A valine on one strand of this YlxP-like protein, from an unclassified Acidobacteriota bacterium, sits at the heart of the site, beside two proline-bearing loops. The binder is a 93-residue minibinder. All structures here are computed models, and every binding outcome is a prediction drawn from them, not a measurement.

Target sequence: MFVAIVCCELHLPHAGSLKSKRRVVRSLLDRLHERARVSVAETAFHDLHQRAEIGIAAVAAQAGGLERLCDELRRLVEAEPEAVVTRWDAQLLEEAP

Starting binder: SLRAEAEPADLDAESMERALAAIVEEARRKYPPDQIEASPNNPFGEKGVEIWNKILLLKRALIAYKKGDPGSPDARSLEEMQAMALELVDMLA

The predicted pose of the binder on its target:
């Protein structure tokens, strides 16, 4: 069994309030969830209006499938016109008995 | 070098994507977003805001270019995008 864990940091230079940031982040979380059966959440910087961290987790039987999924999800986040991806840390873990 | 990435042998969308990625990496090191949010009334913070706004504009131009959407208010030519990238290189020097 393989598990992917992604930590994605975002900068939102044009966000003028927590409300406007949260709208962009919520939209991203919804699109990530709709694209794939993954667990997604905003995981840090909840009180900063121009910064966010998104966490993504997924499970699969094959490592190659998770690698392709992470690449697809990165492209989805990179296509967001209101944010810049400032960090994308992806780990692939094999679950051993 | 950063300038070398902004002046590729072949000017195309892929080369501008590589330039943007290199610019983002350098901006993250020199003007980390958490430092510019903490200091709104200093020259470092003001320059950081200007750099990140220009990065976002270049990113939007690349998105519009790859979609083939010339009617987008973000749309720029490859030459205009290269000029934006070179301005960012100078600001990050």
């Amino acid at each position: 069994m393989f598990v992917a864990i992604v930590c994605c940091e975002l900068h939102l230079p044009h966000a003028g309030s927590l409300k406007s940031k949260r709208r962009v982040v919520r939209s991203l979380l919804d699109r990530l969830h709709e694209r794939a059966r993954v667990s997604v959440a905003e995981t840090a910087f909840h009180d900063l209006h121009q910064r966010a961290e998104i966490g993504i987790a997924a499970v699969a039987a094959q490592a190659g499938g998770l690698e392709r999924l992470c690449d697809e999800l990165r492209r989805l986040v990179e296509a967001e016109p209101e944010a810049v991806v400032t960090r994308w840390d992806a780990q692939l873990l094999e679950e051993a008995p | 070098s950063l300038r070398a990435e902004a002046e590729p042998a072949d000017l195309d969308a892929e080369s501008m994507e590589r330039a943007l990625a290199a610019i983002v990496e350098e901006a993250r090191r020199k003007y980390p977003p958490d430092q510019i949010e903490a200091s709104p009334n200093n020259p470092f913070g003001e320059k950081g805001v200007e750099i990140w706004n220009k990065i976002l504009l270049l990113k939007r131009a690349l998105i519009a270019y790859k979609k083939g959407d010339p009617g987008s208010p973000d749309a720029r030519s490859l030459e205009e995008m290269q000029a934006m990238a070179l301005e960012l290189v100078d600001m990050l020097a």

That valine is target Val84, and at the start it meets binder Val24 from helix 2 and Trp52, Ile55 and Leu56 from helix 3. Around them, binder Arg28 and Lys59 hydrogen-bond to the target backbone, while binder Arg60 pairs with target Glu82. Every swap is in the binder, and each variant is built on and compared with the best design so far, the template.

## Variant 1: Y31F+L56F

Binder Tyr31 is a loop residue with no stable target contact, while Leu56 rests against target Pro13, His14, Glu82, Ala83 and Val84. The predicted interaction benefits greatly, and this variant becomes the template.

Phe56 covers the same patch, and Phe31 stays off the target. The binder also repositions: its Arg28 gains a salt bridge to target Glu78 and moves its hydrogen bond from the backbone of target Thr86 to that of Val85. The larger ring at 56 probably fills the patch better, though the swaps share the credit here.

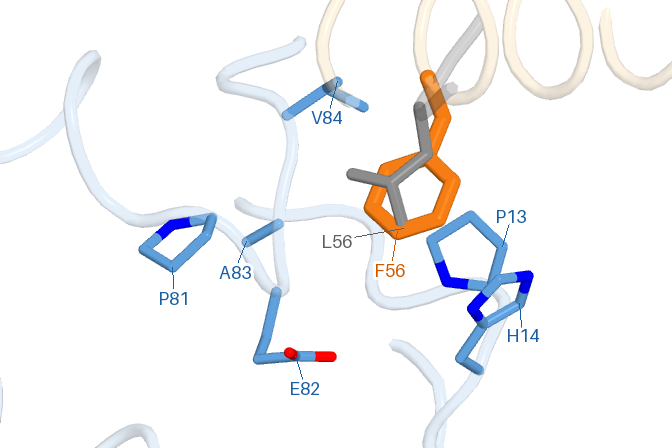
L56F, with the old side chain in gray, the new one in orange, and target Pro13, His14 and Pro81 through Val84 in blue. Only one of the repeated predictions is pictured each time, with dashes for its possible hydrogen bonds; some don't hold up in repeat predictions, and the text doesn't count them.

## Variant 2: K54R

Lys54, on binder helix 3, does not engage the target. With K54R, the binder is predicted to hold the target about as firmly, so the template stays. Arginine finds no partner either, and keeping the charge at such a position presumably changes little.

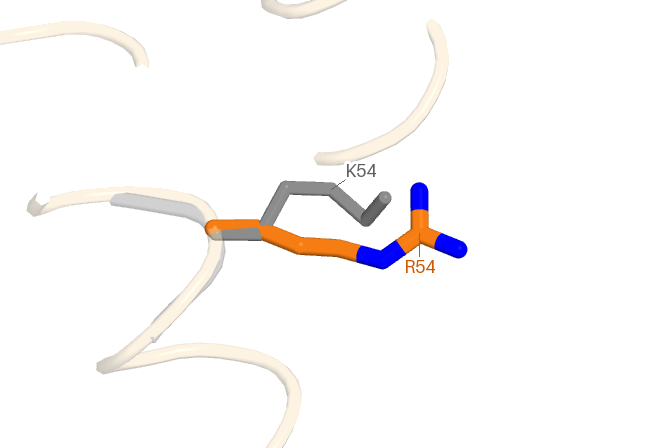
K54R, with no target residue near enough to draw.

## Variant 3: D34Q+F56G

Binder loop residue Asp34 grazes target Arg51, and Phe56 covers the patch between target Pro13 and Val84. The predicted effect on binding is strongly negative.

Gln34 brushes target Glu9 and Arg51, while Gly56 only skims Pro13 and His14. The binder moves, breaking its Arg28 salt bridge. Glycine removes the ring and tends to weaken helices, making it the likelier cause, although D34Q may contribute.

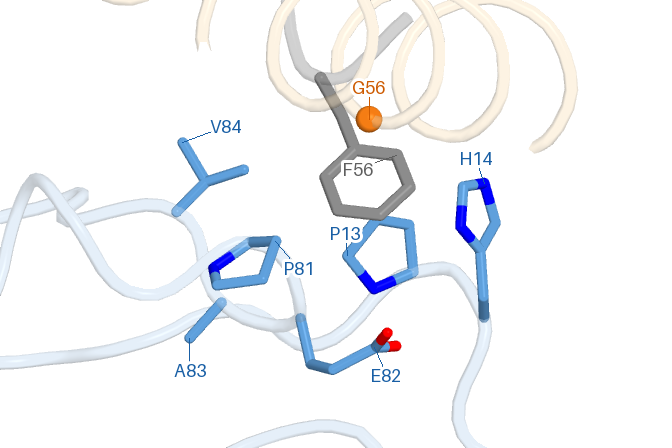
F56G beside target Pro13, His14 and Pro81 through Val84.

## Variant 4: F56L+K59A

This returns binder Phe56, on that same patch, to leucine and shortens Lys59, which hydrogen-bonds to the backbone of target Glu78, Glu80 and Ala83. Next to the template, the variant is expected to bind far worse.

The model cannot place the binder reliably, so there are no new contacts to read. A lysine amine suits the backbone carbonyls exposed where a target helix ends, and losing it along with the ring plausibly removes neighboring anchors.

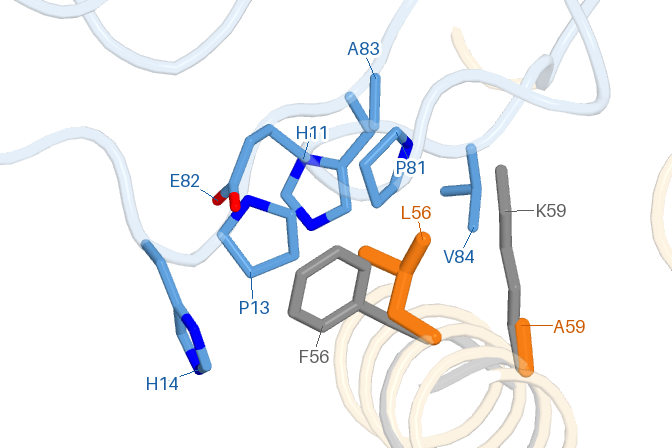
F56L+K59A overlaid on the template's pose, near target His11, Pro13, His14 and Pro81 through Val84.

## Variant 5: R28G

Arg28, on binder helix 2, forms a salt bridge with target Glu78, hydrogen-bonds to the Val85 backbone and lies along Val85 and Thr86. In this binder, R28G severely impairs predicted binding.

No dependable binding arrangement emerges. This lone swap points to Arg28 as an anchor, since glycine offers none of its charge, reach or packing, and may also loosen the helix.

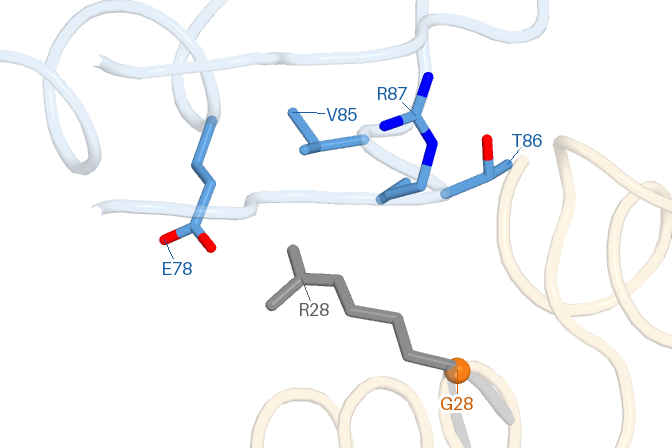
R28G overlaid on the template's pose, with target Glu78, Val85, Thr86 and Arg87.

## Variant 6: R28V+W52Q

Binder Arg28, the partner of target Glu78, changes together with Trp52, which leans on target Val84 and Thr86. Basically, the pair pushes predicted binding sharply downward.

The binder's placement is again uncertain. Valine cannot reproduce arginine's polar contacts, and glutamine lacks tryptophan's broad nonpolar face, so either or both could be responsible.

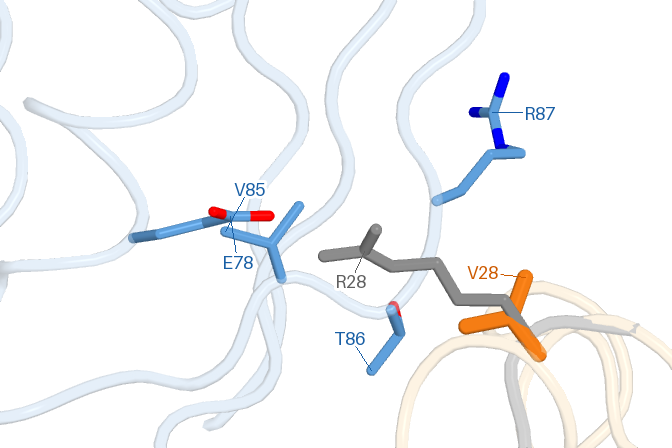
R28V superimposed on the template's pose, near target Glu78 and Val85 through Arg87.

## Variant 7: F56M+R60G

Binder Phe56 occupies the patch beside target Val84. One turn along, Arg60 pairs with target Glu82 and hydrogen-bonds to the Pro81 backbone. The modeled interaction suffers heavily.

Met56 reaches the same target residues as the ring, but Gly60 holds nothing, and the binder slides and loses its Arg28 salt bridge. Lost polar contacts, a floppier helix and a more flexible side chain at 56 may all play a part.

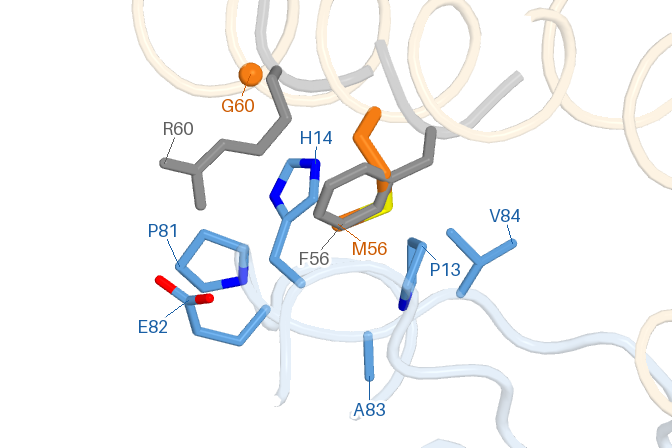
F56M+R60G facing target Pro13, His14 and Pro81 through Val84.

## Variant 8: N41Q

Asn41 lies in the binder loop between helices 2 and 3, without a lasting target contact. With N41Q, the binder is predicted to hold the target more firmly, and this becomes the template.

Gln41 now rests against target Leu48, and neighboring binder Pro40 gains a backbone hydrogen bond to target Arg51. The extra methylene probably supplies enough reach to settle the loop onto the target while keeping the polar amide.

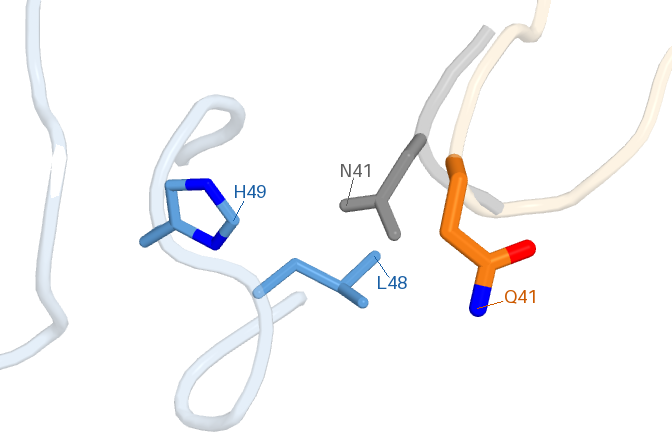
N41Q beside target Leu48 and His49.

## Variant 9: E37A+P40S

In the same binder loop, Glu37 has no regular target partner, and Pro40 makes that backbone bond to target Arg51. The predicted effect is roughly neutral, and neither swap is kept.

Ser40 preserves the bond, and the Ala37 backbone also bonds to target Arg51. Binder Gln41 adds hydrogen bonds to target His49 and the Gln50 backbone. These bring no clear net gain, perhaps because exposed polar groups give up bonds to water to form them.

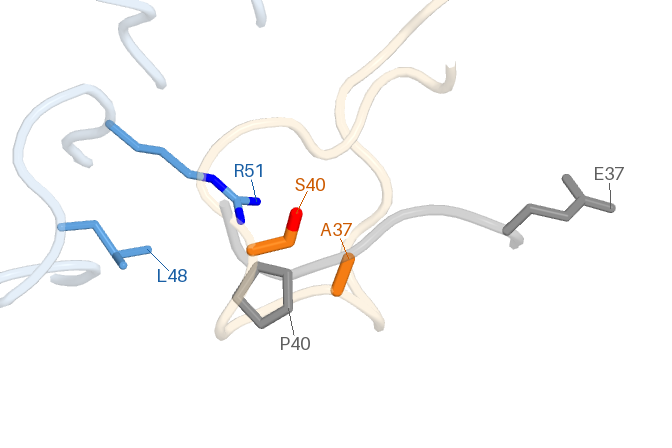
E37A+P40S with target Leu48 and Arg51.

## Variant 10: F56I

Here binder Phe56, which contacts target Pro13, His14 and Glu82 through Val84, changes alone. Compared with the template, the variant is predicted to bind much worse.

Ile56 keeps most of the patch but loses target Val84. The binder shifts, and its Arg28 lets go of target Glu78 and Val85. Hydrophobicity alone seems insufficient: the ring's size and flat shape probably support the orientation that lets Arg28 make those contacts.

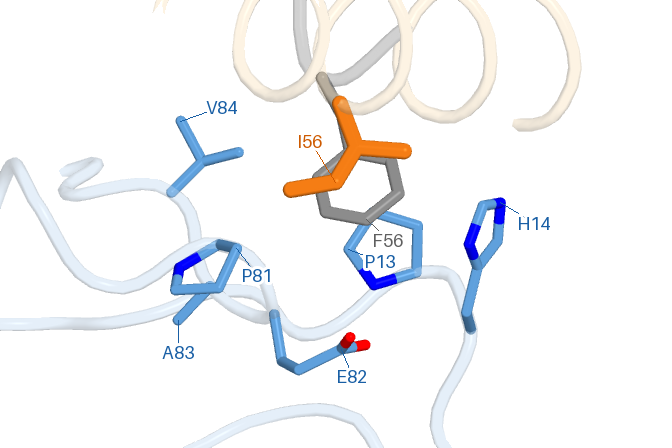
F56I next to target Pro13, His14 and Pro81 through Val84.

## Variant 11: E37A

Binder Glu37, with no persistent target contact in the template, now changes while Pro40 stays. Introduced alone, E37A impairs predicted binding.

Ala37 makes no stable contact either, so the contacts do not explain the loss. Since the same swap is about neutral alongside P40S, serine may compensate by letting the loop adjust.

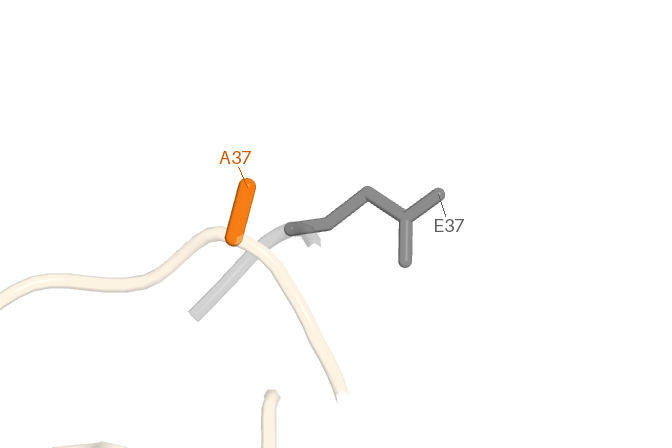
E37A, with no target residue close enough to show.

## Variant 12: L57D

Leu57 follows Phe56 on binder helix 3 but has no steady hold on the target. The swap pushes computed binding a long way down.

Asp57 does not engage the target either, which suggests a cause within the binder. Aspartate is a poor helix former, and its charge could disrupt packing that supports the binding helix.

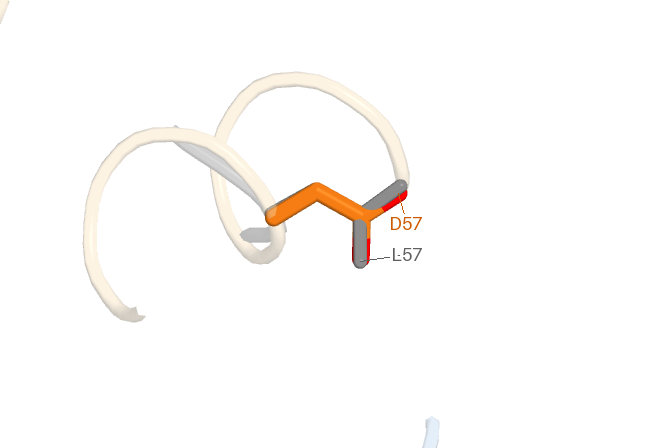
L57D, with no target residue within drawing range.

## Variant 13: V24W+R28D

On binder helix 2, Val24 lightly contacts target Val85, and Arg28 engages target Glu78, Val85 and Thr86. The predicted interaction suffers badly.

The model settles on no trustworthy pose. Aspartate would put a negative charge near target Glu78, and tryptophan may crowd the target strand, but their effects cannot be separated.

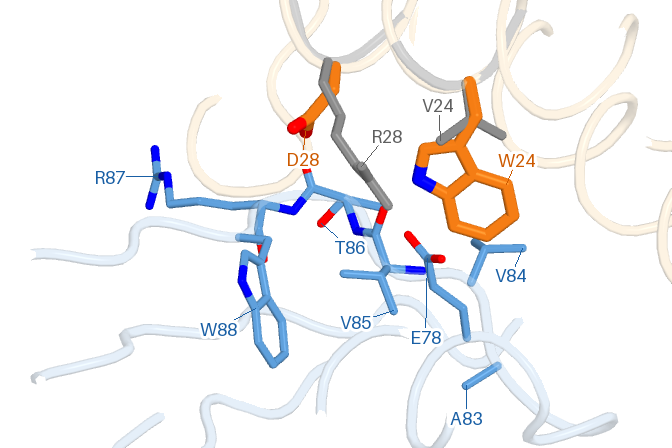
V24W+R28D overlaid on the template's pose, with target Glu78 and Ala83 through Trp88.

## Variant 14: I36K+S39N

Binder loop residue Ile36 has no consistent target contact, and Ser39 only brushes target Arg51. With both swaps, the binder is expected to hold on about as firmly, leaving the template unchanged. Neither new side chain engages the target, so the glancing serine contact probably counts for little.

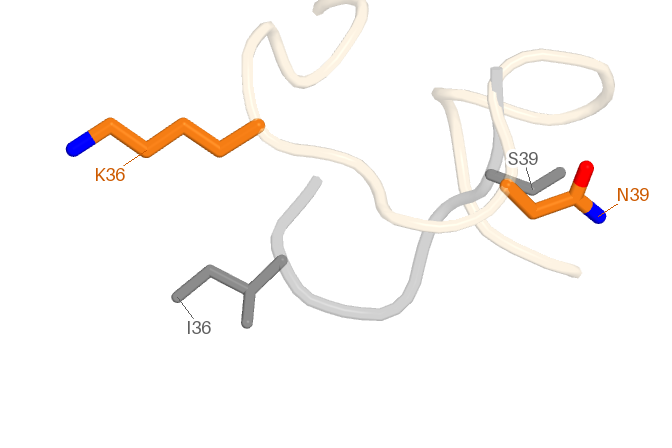
I36K+S39N, with no target residue near enough to appear.

## Variant 15: V24S

Binder Val24, at the fringe of target Val85, now changes by itself. The effect on predicted binding is strongly negative.

Ser24 loses that touch and the binder reorients. Its Arg28 no longer lies against target Val85, and its Pro40 and Gln41 release target Arg51 and Leu48. Valine's nonpolar bulk may help seat the binder, mattering more than its faint contact suggests.

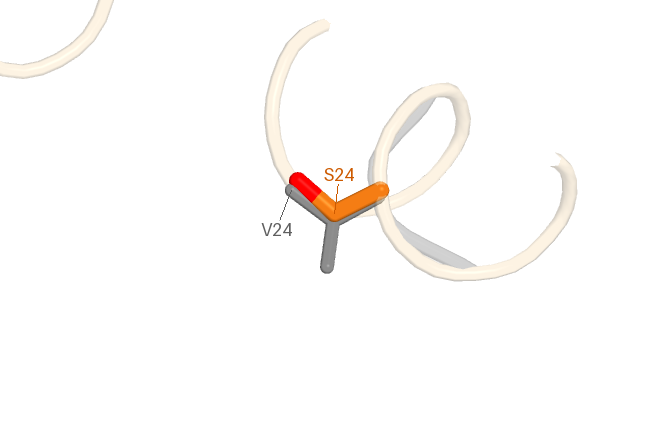
V24S, with the template laid onto the variant's pose and no target residue close enough to draw.

## Variant 16: E7D

Glu7 sits in a loop near the binder's N terminus and has no target partner. Next to the template, the variant is predicted to bind about equally well, and it is not carried forward. Asp7 also stays clear, as seems reasonable for a shorter side chain of the same charge.

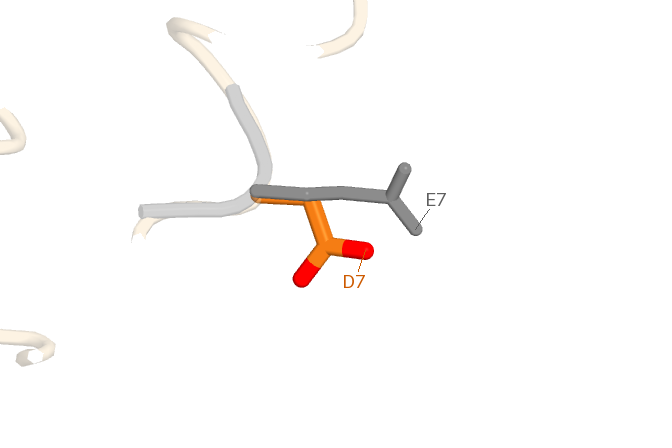
E7D, with no target residue near enough to include.

## Variant 17: P40V+P43W

Both binder loop prolines meet target Arg51, Pro40 through a backbone hydrogen bond and Pro43 through packing. Together, the swaps greatly impair predicted binding.

Trp43 spreads across target His11, Gln50 and Arg51, but Val40 loses the hydrogen bond. The prolines may hold the loop in a useful shape, or the bulky tryptophan may displace it. Either way, the wider contact does not appear to compensate.

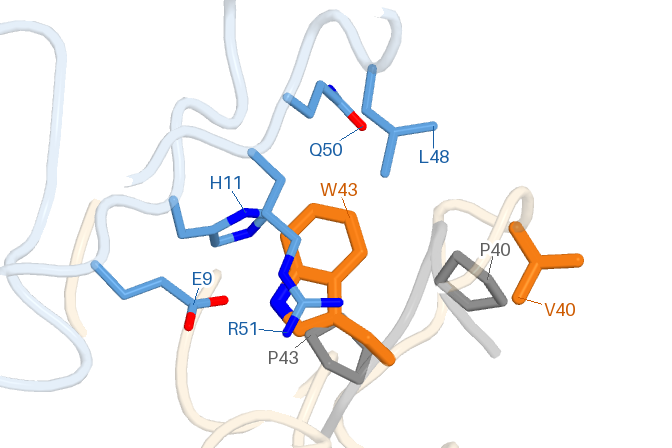
P40V+P43W with target Glu9, His11, Leu48, Gln50 and Arg51.

## Variant 18: W52Y

Trp52, on binder helix 3, lies across target Val84 and Thr86. In short, W52Y sends predicted binding steeply downward.

Tyr52 keeps target Thr86 but loses Val84. Those side chains project from the same face of the strand, and tryptophan's fused rings probably span them in a way tyrosine's single ring cannot.

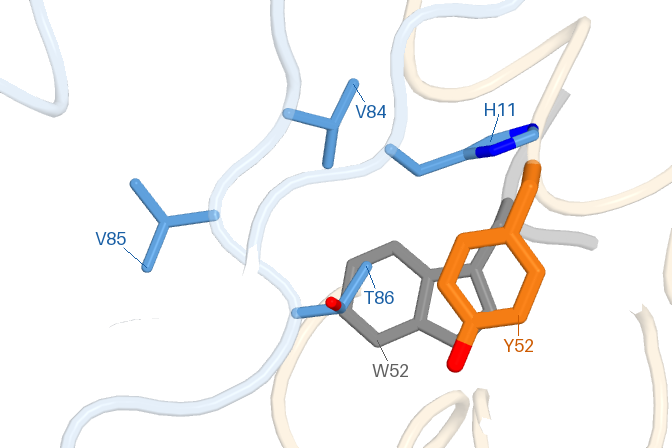
W52Y beside target His11, Val84, Val85 and Thr86.

## The resulting design

The best design overall is Y31F+N41Q+L56F. It is predicted to bind far better than the starting binder, and its interface is modeled with confidence.

Final binder: SLRAEAEPADLDAESMERALAAIVEEARRKFPPDQIEASPQNPFGEKGVEIWNKIFLLKRALIAYKKGDPGSPDARSLEEMQAMALELVDMLA

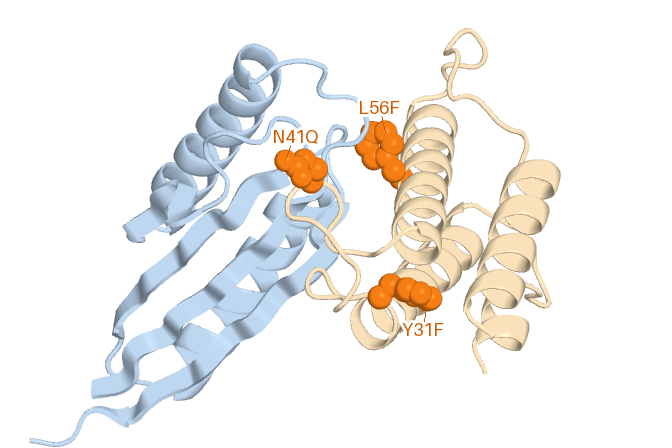
The whole final complex, with the target in pale blue, the binder in pale orange and the Y31F+N41Q+L56F side chains as orange spheres.

## What this target wants

The predictions favor large aromatic side chains around target Val84: phenylalanine at binder position 56, against the Pro13 and His14 loop, and tryptophan at 52, reaching across to target Thr86. Shape seems to matter, since even isoleucine at 56 or tyrosine at 52 carries a large predicted cost.

Around that core, the models favor long, positively charged binder residues. Arg28, linking target Glu78 to the Val85 backbone, has the most direct support. Binder Lys59 meets the backbone of target Glu78, Glu80 and Ala83, and binder Arg60 pairs with target Glu82, though both are changed only alongside position 56. In the binder loop, the preference is for glutamine at 41 to reach target Leu48, with the backbone at binder position 40 bonded to target Arg51.

The predictions argue against removing or reversing the charge at binder position 28, shrinking the aromatics, or replacing the prolines at 40 and 43 together with bulkier residues. They also favor keeping binder Val24 and Leu57 nonpolar and leaving Glu37 in place, even though these have little or no contact with the target. Binder positions 7, 36, 39 and 54 tolerate the swaps tried, with no clear predicted gain.